The target was an immunoglobulin domain-containing protein from Eleutherodactylus coqui, possibly a single domain of it.

Target sequence: MKNLKGWSPVRASVAFFTLCLIHQVHQNKGIILLVQEPIINATVTQNVLLSVDYTSNGTPSIQWQYMSSWKSQCIIEWKVNSYVNISASYAGRVHKFENGSIQLQNVEVRDTGFYMITVSDDFGSTKQSTIILNVHGRNSLLLSCRFLPLGLSCHRFFS

Starting binder sequence: DEIEEALKKAKEAIENGEEPFYIMKMLFQLLQMVKKSGSEEYKERLKQVLKTLYDKVMNEEAQDQ

Predicted starting complex, target first:
């Protein structure tokens, strides 16, 4: 019997995620990629900086991808003085920075997931890091409403 | 000690077939802890946990015929 019952629709995403983490465990060449805050919590409608910093020789290419258990999707890829490719689903929502960071604008709960940066040099070397973003709704204050059992209506109380 | 407990928890979650995103979050957090430690032993142990998950995910496809 398989331990992963119910995983059929997410197998490709999980497999890709797992390979990416294996790669990140063993990276030690040529490119320096730093992430100070690998876990970010945000509220819907905020603009979120996915902050990194890199050092490499030359002008590497930089790619950001989104991953969840359900999908993997490119966000943006660029190389300085060469090209910028932005996924249509992120057009107008993402801004790049020279240090490799991106800002994701007007986040929603569905933006929750893993954001992977890949830095690739001209000689085939790569370095990857991941930031997890947790986006929370604003409705948590509504849970403070008193609710009486046995069919009584909720009484709103303001202070 | 903290990393040891997290490795054990991750192995159990994979074996029990827990929710995929929960396992992914757990493995990501474990990766951060292991990288910060600088321990080559913990890095190798995490790699083995990741290989176990990868193999199970890929073998599930092959065995579902």
């Amino acid at each position: 019997m398989k331990n992963l019952k119910g995983w059929s629709p997410v197998r490709a995403s999980v497999a890709f995620f797992t390979l990416c983490l294996i790669h990140q465990v063993h990276q030690n060449k040529g490119i320096i990629l730093l992430v100070q805050e690998p876990i970010i919590n945000a509220t819907v409608t905020q603009n979120v900086l996915l902050s990194v910093d890199y050092t490499s020789n030359g002008t590497p290419s930089i790619q950001w991808q989104y991953m969840s258990s359900w999908k993997s999707q490119c966000i943006i890829e660029w190389k300085v003085n060469s090209y910028v490719n932005i996924s249509a689903s992120y057009a107008g929502r993402v801004h790049k920075f020279e240090n490799g960071s991106i800002q994701l604008q007007n986040v929603e709960v569905r933006d929750t997931g893993f954001y992977m940066i890949t830095v690739s040099d001209d000689f085939g070397s790569t370095k990857q890091s991941t930031i997890i973003l947790n986006v929370h709704g604003r409705n948590s204050l509504l849970l403070s409403c008193r609710f009486l059992p046995l069919g009584l209506s909720c009484h709103r109380f303001f202070s | 000690d903290e990393i040891e407990e997290a490795l054990k928890k991750a192995k159990e979650a994979i074996e029990n077939g827990e929710e995929p995103f929960y396992i992914m979050k757990m493995l990501f957090q474990l990766l951060q802890m292991v990288k910060k430690s600088g321990s080559e032993e913990y890095k190798e142990r995490l790699k083995q946990v990741l290989k176990t998950l990868y193999d199970k995910v890929m073998n599930e496809e092959a065995q579902d015929q």

All structures and binding outcomes described here were computational predictions, and none came from an assay.

The first step made the binder mutation Q29I in helix 2, where Q29 only grazed target I39. Predicted binding with Q29I held. I29 made only a glancing contact with target L150, so the added hydrophobic side chain apparently found little to bury itself against. The starting design remained the current lead.

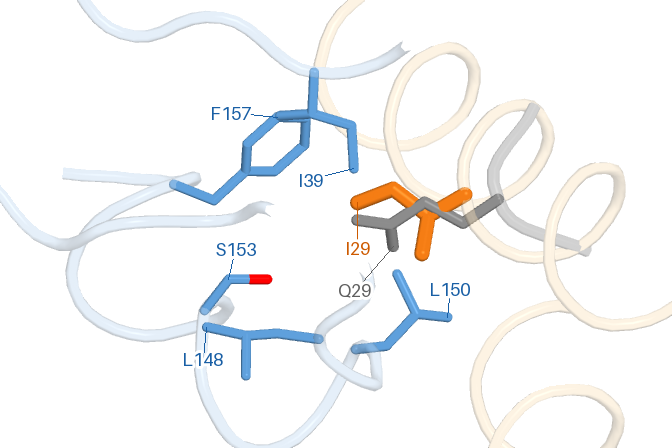
Q29I near target I39, L148, L150, S153 and F157, with the old side chain in gray, the new one in orange and target residues in blue. Throughout, dashed lines are the polar contacts of just the one model drawn; only those that persist from model to model count as bonds in the text.

The next step, E60G, removed a side chain in the binder's C-terminal loop that rested against target L4. When E60G was introduced into the current lead, predicted binding was left essentially unchanged. The variant could not be placed reliably, so its contacts were unknown, though the result suggested that the L4 contact mattered little. The mutation was not kept.

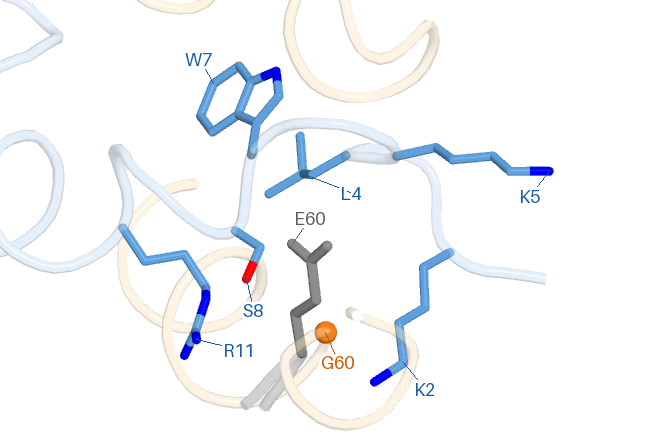
E60G, laid onto the earlier design's pose, with target K2, L4, K5, W7, S8 and R11.

G17F added an aromatic ring in the loop before binder helix 2, where G17 just reached target W7. As a result of G17F, computed affinity stayed about level. F17 lay against target K2, N3 and L4, while binder V57 gained target A15 and binder E61 stopped packing against target R11. Extra contact with the target's possibly mobile N-terminus seemed to be worth little, and G17 stayed.

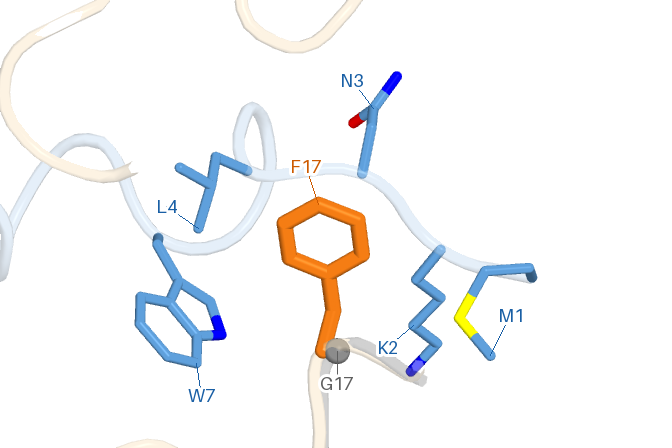
G17F with target M1, K2, N3, L4 and W7.

D64G removed a carboxylate near the binder's C-terminus that formed a salt bridge with target K2. The prediction was that making D64G would probably leave binding untouched. The variant's pose was uncertain, but glycine cannot form that bridge, which implied that this pairing between chain ends contributed little. The current lead did not change.

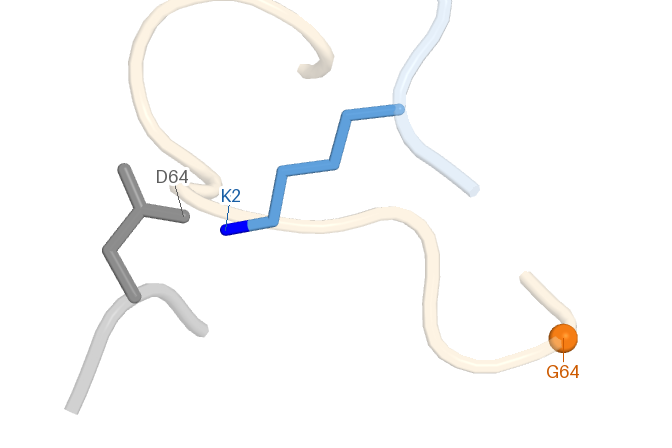
D64G, laid onto the earlier design's pose, with target K2.

Q63N shortened the neighboring binder residue, which had no consistent contact with the target. Modelled binding with Q63N was about the same. No dependable pose emerged for the variant, though swapping one amide for another at an unengaged position gave little reason for a change. It was not carried forward.

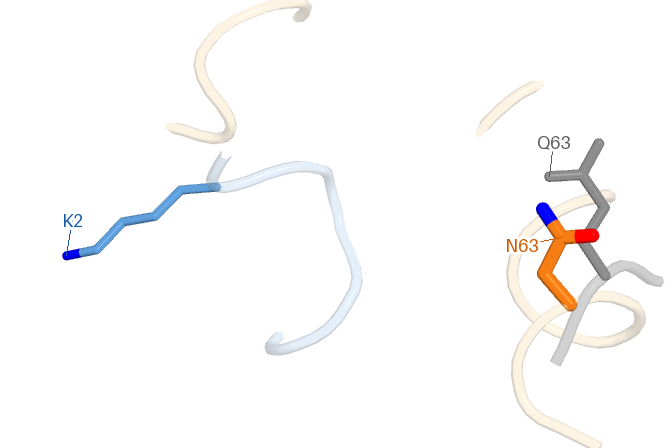
Q63N with target K2.

D64E lengthened the binder's salt-bridge partner for target K2 while keeping its charge. When it was introduced into the current lead, computed binding was essentially unaffected. The pose was again too uncertain to show whether the bridge survived. Since aspartate, glutamate and glycine all fared alike, position 64 appeared permissive, and D64 was retained.

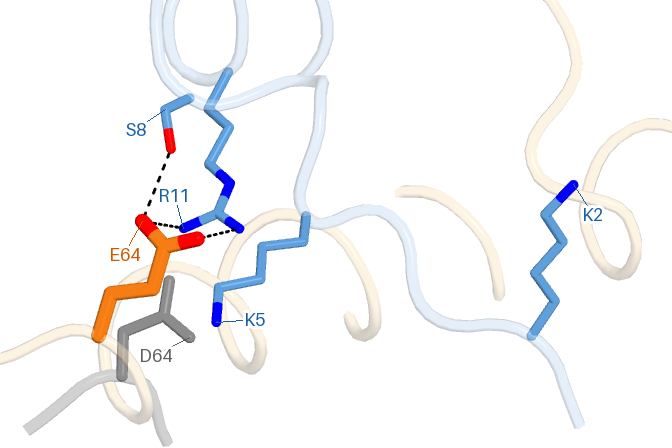
D64E with target K2, K5, S8 and R11.

The next step was F28V in binder helix 2, where the phenyl ring sat against target P38, F114, T130 and I132. As a result of F28V, predicted affinity increased. V28 gave up P38, kept the other partners and added target F17 and L21. Binder Q32 and K35 gained hydrogen bonds to the backbone of target T130 and Q24, respectively, and binder K43 met target H26, although binder L53 lost target V14. The compact side chain probably let the helix settle more snugly into this largely hydrophobic site. The F28V design became the current lead.

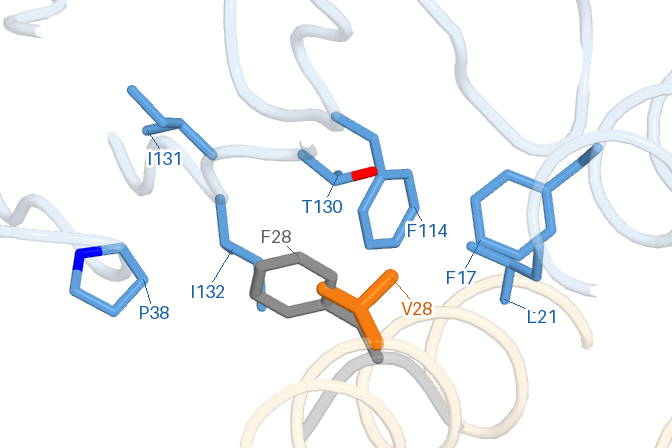
F28V with target F17, L21, P38, F114, T130, I131 and I132.

V28Y placed a phenol at the same position, where valine contacted target F17, L21, F114, T130 and I132. If V28Y were made, the prediction indicated, binding would probably be severely compromised. The variant had no trustworthy pose, so the cause could only be inferred. Tyrosine restored the bulk of phenylalanine and added a hydroxyl that would be costly to bury without a partner. V28 stayed.

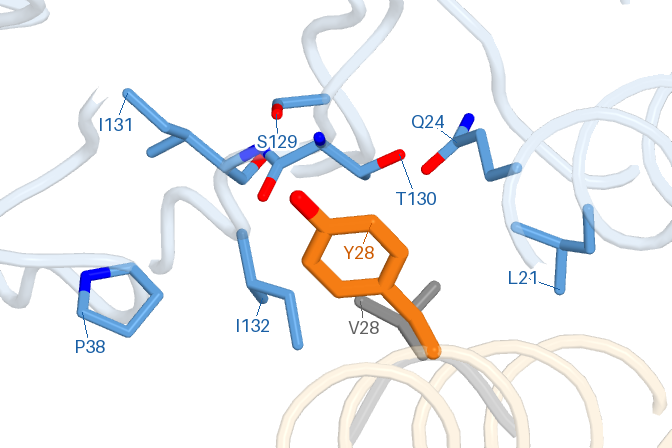
V28Y, laid onto the earlier design's pose, with target L21, Q24, P38, S129, T130, I131 and I132.

Q63I returned to the binder's tail, where Q63 now brushed target N3. Predicted binding with Q63I held. I63 only skimmed target K5, and with amide and hydrophobic side chains giving similar results, the position seemed to lie outside the working interface. The mutation was set aside.

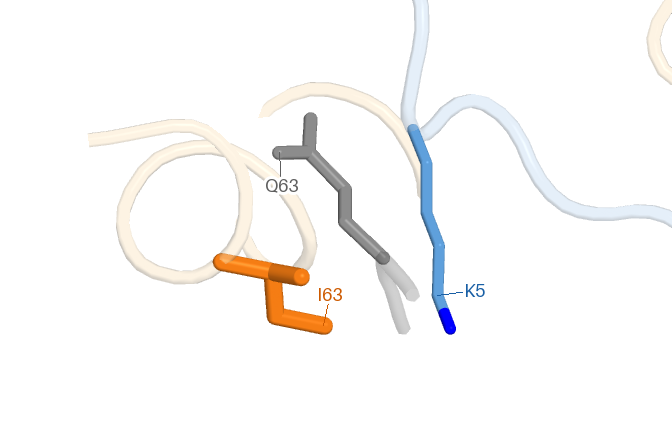
Q63I with target K5, the old binder laid onto the new pose.

E44V, in binder helix 3, replaced a glutamate that was hydrogen bonded to target H26. When E44V was introduced into the current lead, modelled binding barely moved. V44 made no lasting contact with the target. The lost bond was probably exposed enough for water to substitute at little cost. The current lead kept E44.

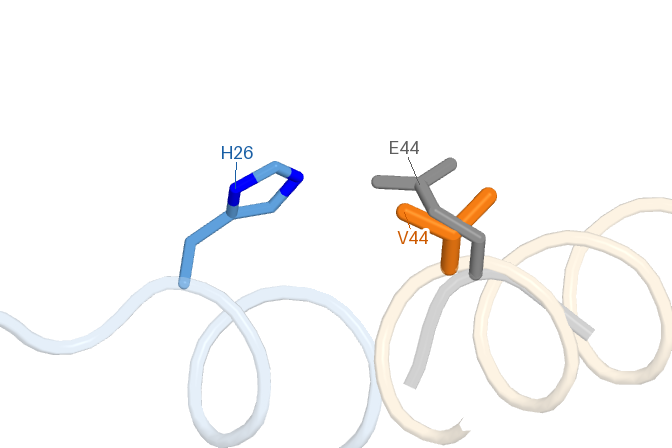
E44V with target H26.

L50I moved the side-chain branch point of a helix 3 residue that nestled against target T18, L21 and I22. As a result of L50I, expected affinity neither rose nor fell appreciably. I50 kept the same partners. Binder L53 gained target V14 and T18, and binder V57 also reached V14, but binder P20 lost target W7 and V10, and binder E18 lost its backbone hydrogen bond to W7. These shifts may have cancelled out, and L50 was retained.

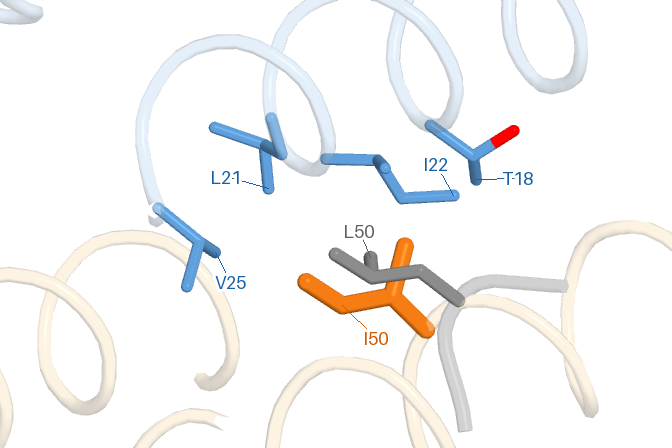
L50I with target T18, L21, I22 and V25.

Q32H changed the helix 2 glutamine that leaned on target P38 and hydrogen bonded to the backbone of target T130. The computation indicated that Q32H would probably improve binding. H32 preserved both interactions, and farther away binder E60 came against target R11. The nearly identical local contacts did not explain the gain, although a flat, less flexible imidazole might hold the same bond at a lower entropic cost while covering the proline better. Q32H joined F28V in the current lead.

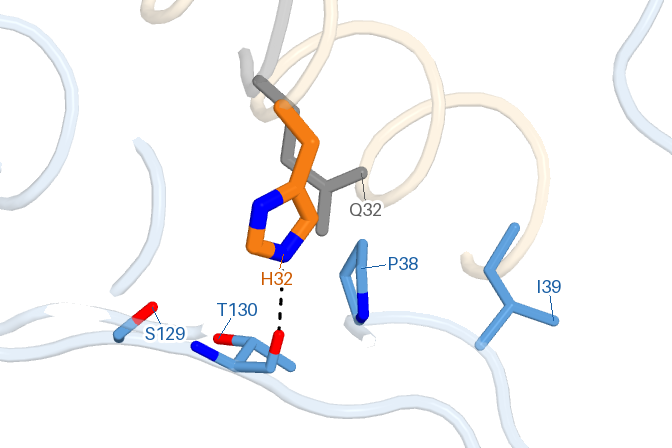
Q32H with target P38, I39, S129 and T130.

V28M put a long, flexible side chain in place of the valine seated among target F17, L21, F114, T130 and I132. Predicted binding with V28M worsened sharply. M28 retained F114, T130 and I132 but missed F17 and L21, as phenylalanine had, and binder K43 lost target H26. Hydrophobicity alone was evidently not enough. Since every larger residue tried here fared worse than valine, the site probably favored a short, branched shape, and V28 was kept.

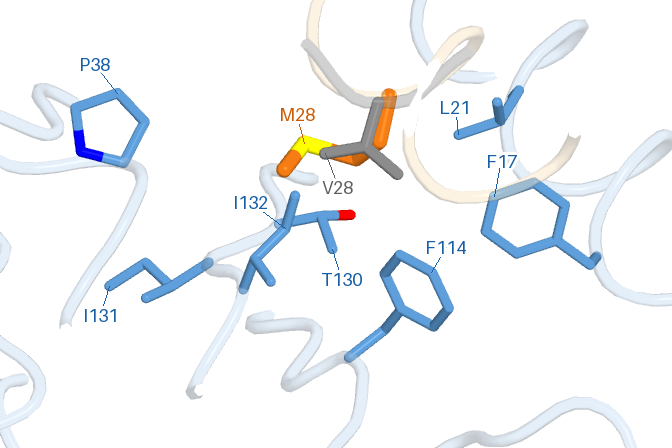
V28M with target F17, L21, P38, F114, T130, I131 and I132.

Y22E exchanged a helix 2 aromatic residue, in light contact with target R156 and F157, for an acid. When Y22E was introduced into the current lead, computed binding was left much as before. E22 formed no persistent contact, even with the arginine, and binder K25 lost its hydrogen bond to target N134. Neither that bond nor the tyrosine's contacts seemed essential. The mutation was not adopted.

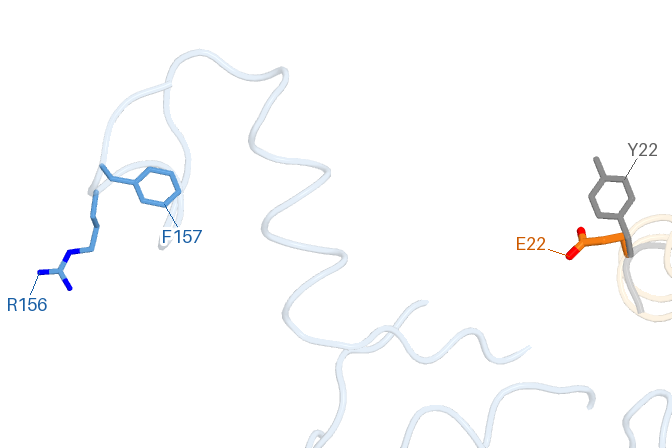
Y22E with target R156 and F157.

E15F altered binder helix 1, where E15 took part in a backbone hydrogen bond with target N3. As a result of E15F, modelled affinity held. F15 rested on target M1, binder K56 gained contact with M1 and a hydrogen bond to the backbone of target K2, and binder E60 reached N3. As with G17F, additional contacts at the target's N-terminus appeared to count for little, and the current lead stood.

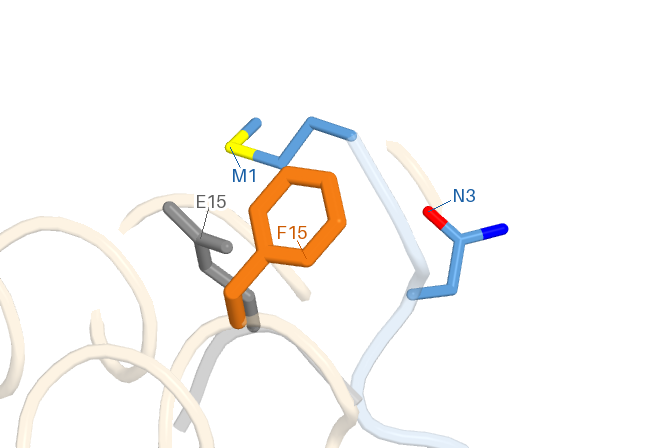
E15F with target M1 and N3.

Q29I was then tried in the background of F28V/Q32H, where Q29 lay firmly against target I39. If Q29I were made here, binding was expected to improve. I29 contacted both I39 and target I132, and binder H32 gained target V35. The same mutation had been neutral in the starting design, so the intervening changes had probably brought position 29 within reach of this hydrophobic patch, though their separate roles were not tested. F28V/Q29I/Q32H became the current lead.

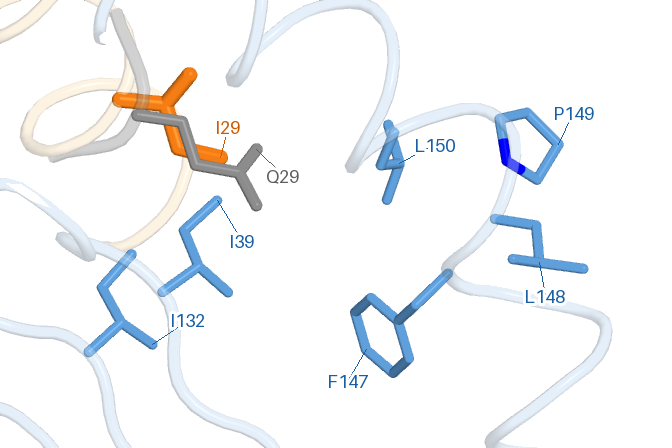
Q29I with target I39, I132, F147, L148, P149 and L150.

H32N substituted a short amide for the histidine, which touched target V35 and P38 and hydrogen bonded to the backbone of target T130. Predicted binding with H32N worsened greatly. N32 made only faint contact with P38 and T130, losing both V35 and the hydrogen bond, and binder K35 lost its bond to the backbone of target Q24. Asparagine probably lacked the reach and surface of the ring. H32 stayed.

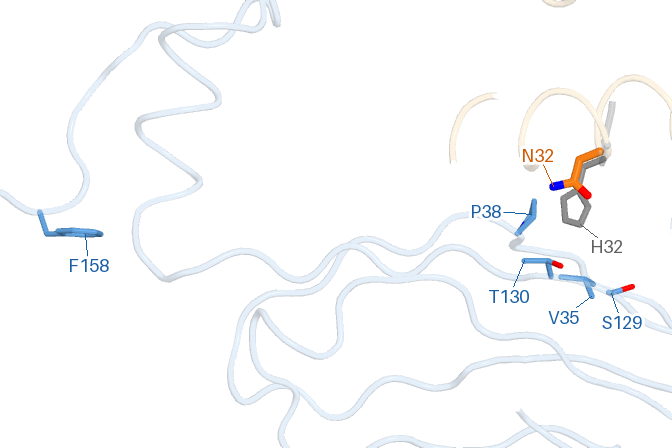
H32N with target V35, P38, S129, T130 and F158.

H32Q restored the original glutamine in place of that histidine, with its contacts to target V35, P38 and the T130 backbone. When H32Q was introduced into the current lead, predicted binding was greatly weakened. Q32 kept P38 and the hydrogen bond but lost V35, so the bond alone was not sufficient. Histidine had also outperformed glutamine before the V35 contact appeared, suggesting that the ring's shape or rigidity mattered as well. The reversion was discarded.

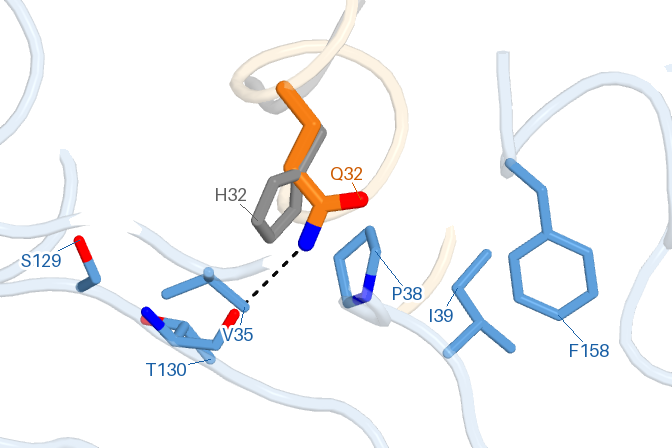
H32Q with target V35, P38, I39, S129, T130 and F158.

The best design overall was F28V/Q29I/Q32H. It was predicted to bind far better than the starting design, and its interface was modelled with confidence.

Final binder sequence: DEIEEALKKAKEAIENGEEPFYIMKMLVILLHMVKKSGSEEYKERLKQVLKTLYDKVMNEEAQDQ

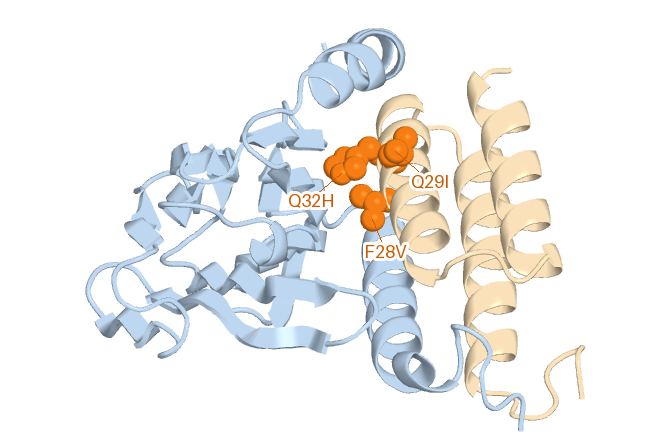
The whole final complex, with the target in pale blue, the binder in pale orange and the side chains that differ from the start as orange spheres.

The predictions favored a binder whose helix 2 fitted closely where the target's helical and strand residues met. Binder position 28 was best served by a small, branched hydrophobe, valine, among target F17, L21, F114, T130 and I132. Position 32 favored histidine, which combined ring contact at target V35 and P38 with a hydrogen bond to the T130 backbone. With those in place, position 29 favored isoleucine against target I39 and I132.

The rest of the modelled interface was largely nonpolar and mostly untested. Binder F21, M24 and K25 surrounded target F114, binder P20, I23, L53 and V57 covered target W7, and binder L31, L46, L50 and Y54 lined the target's helical stretch from A15 to V25, with isoleucine also tolerated at position 50.

The predictions argued against phenylalanine and especially tyrosine or methionine at binder position 28, and against either amide at position 32. They gave no reward for aromatic residues facing the target's N-terminus, or for the changes tried at binder positions 22, 44, 60, 63 and 64. What they favored was a precise fit at positions 28, 29 and 32 over additional contacts at the edges.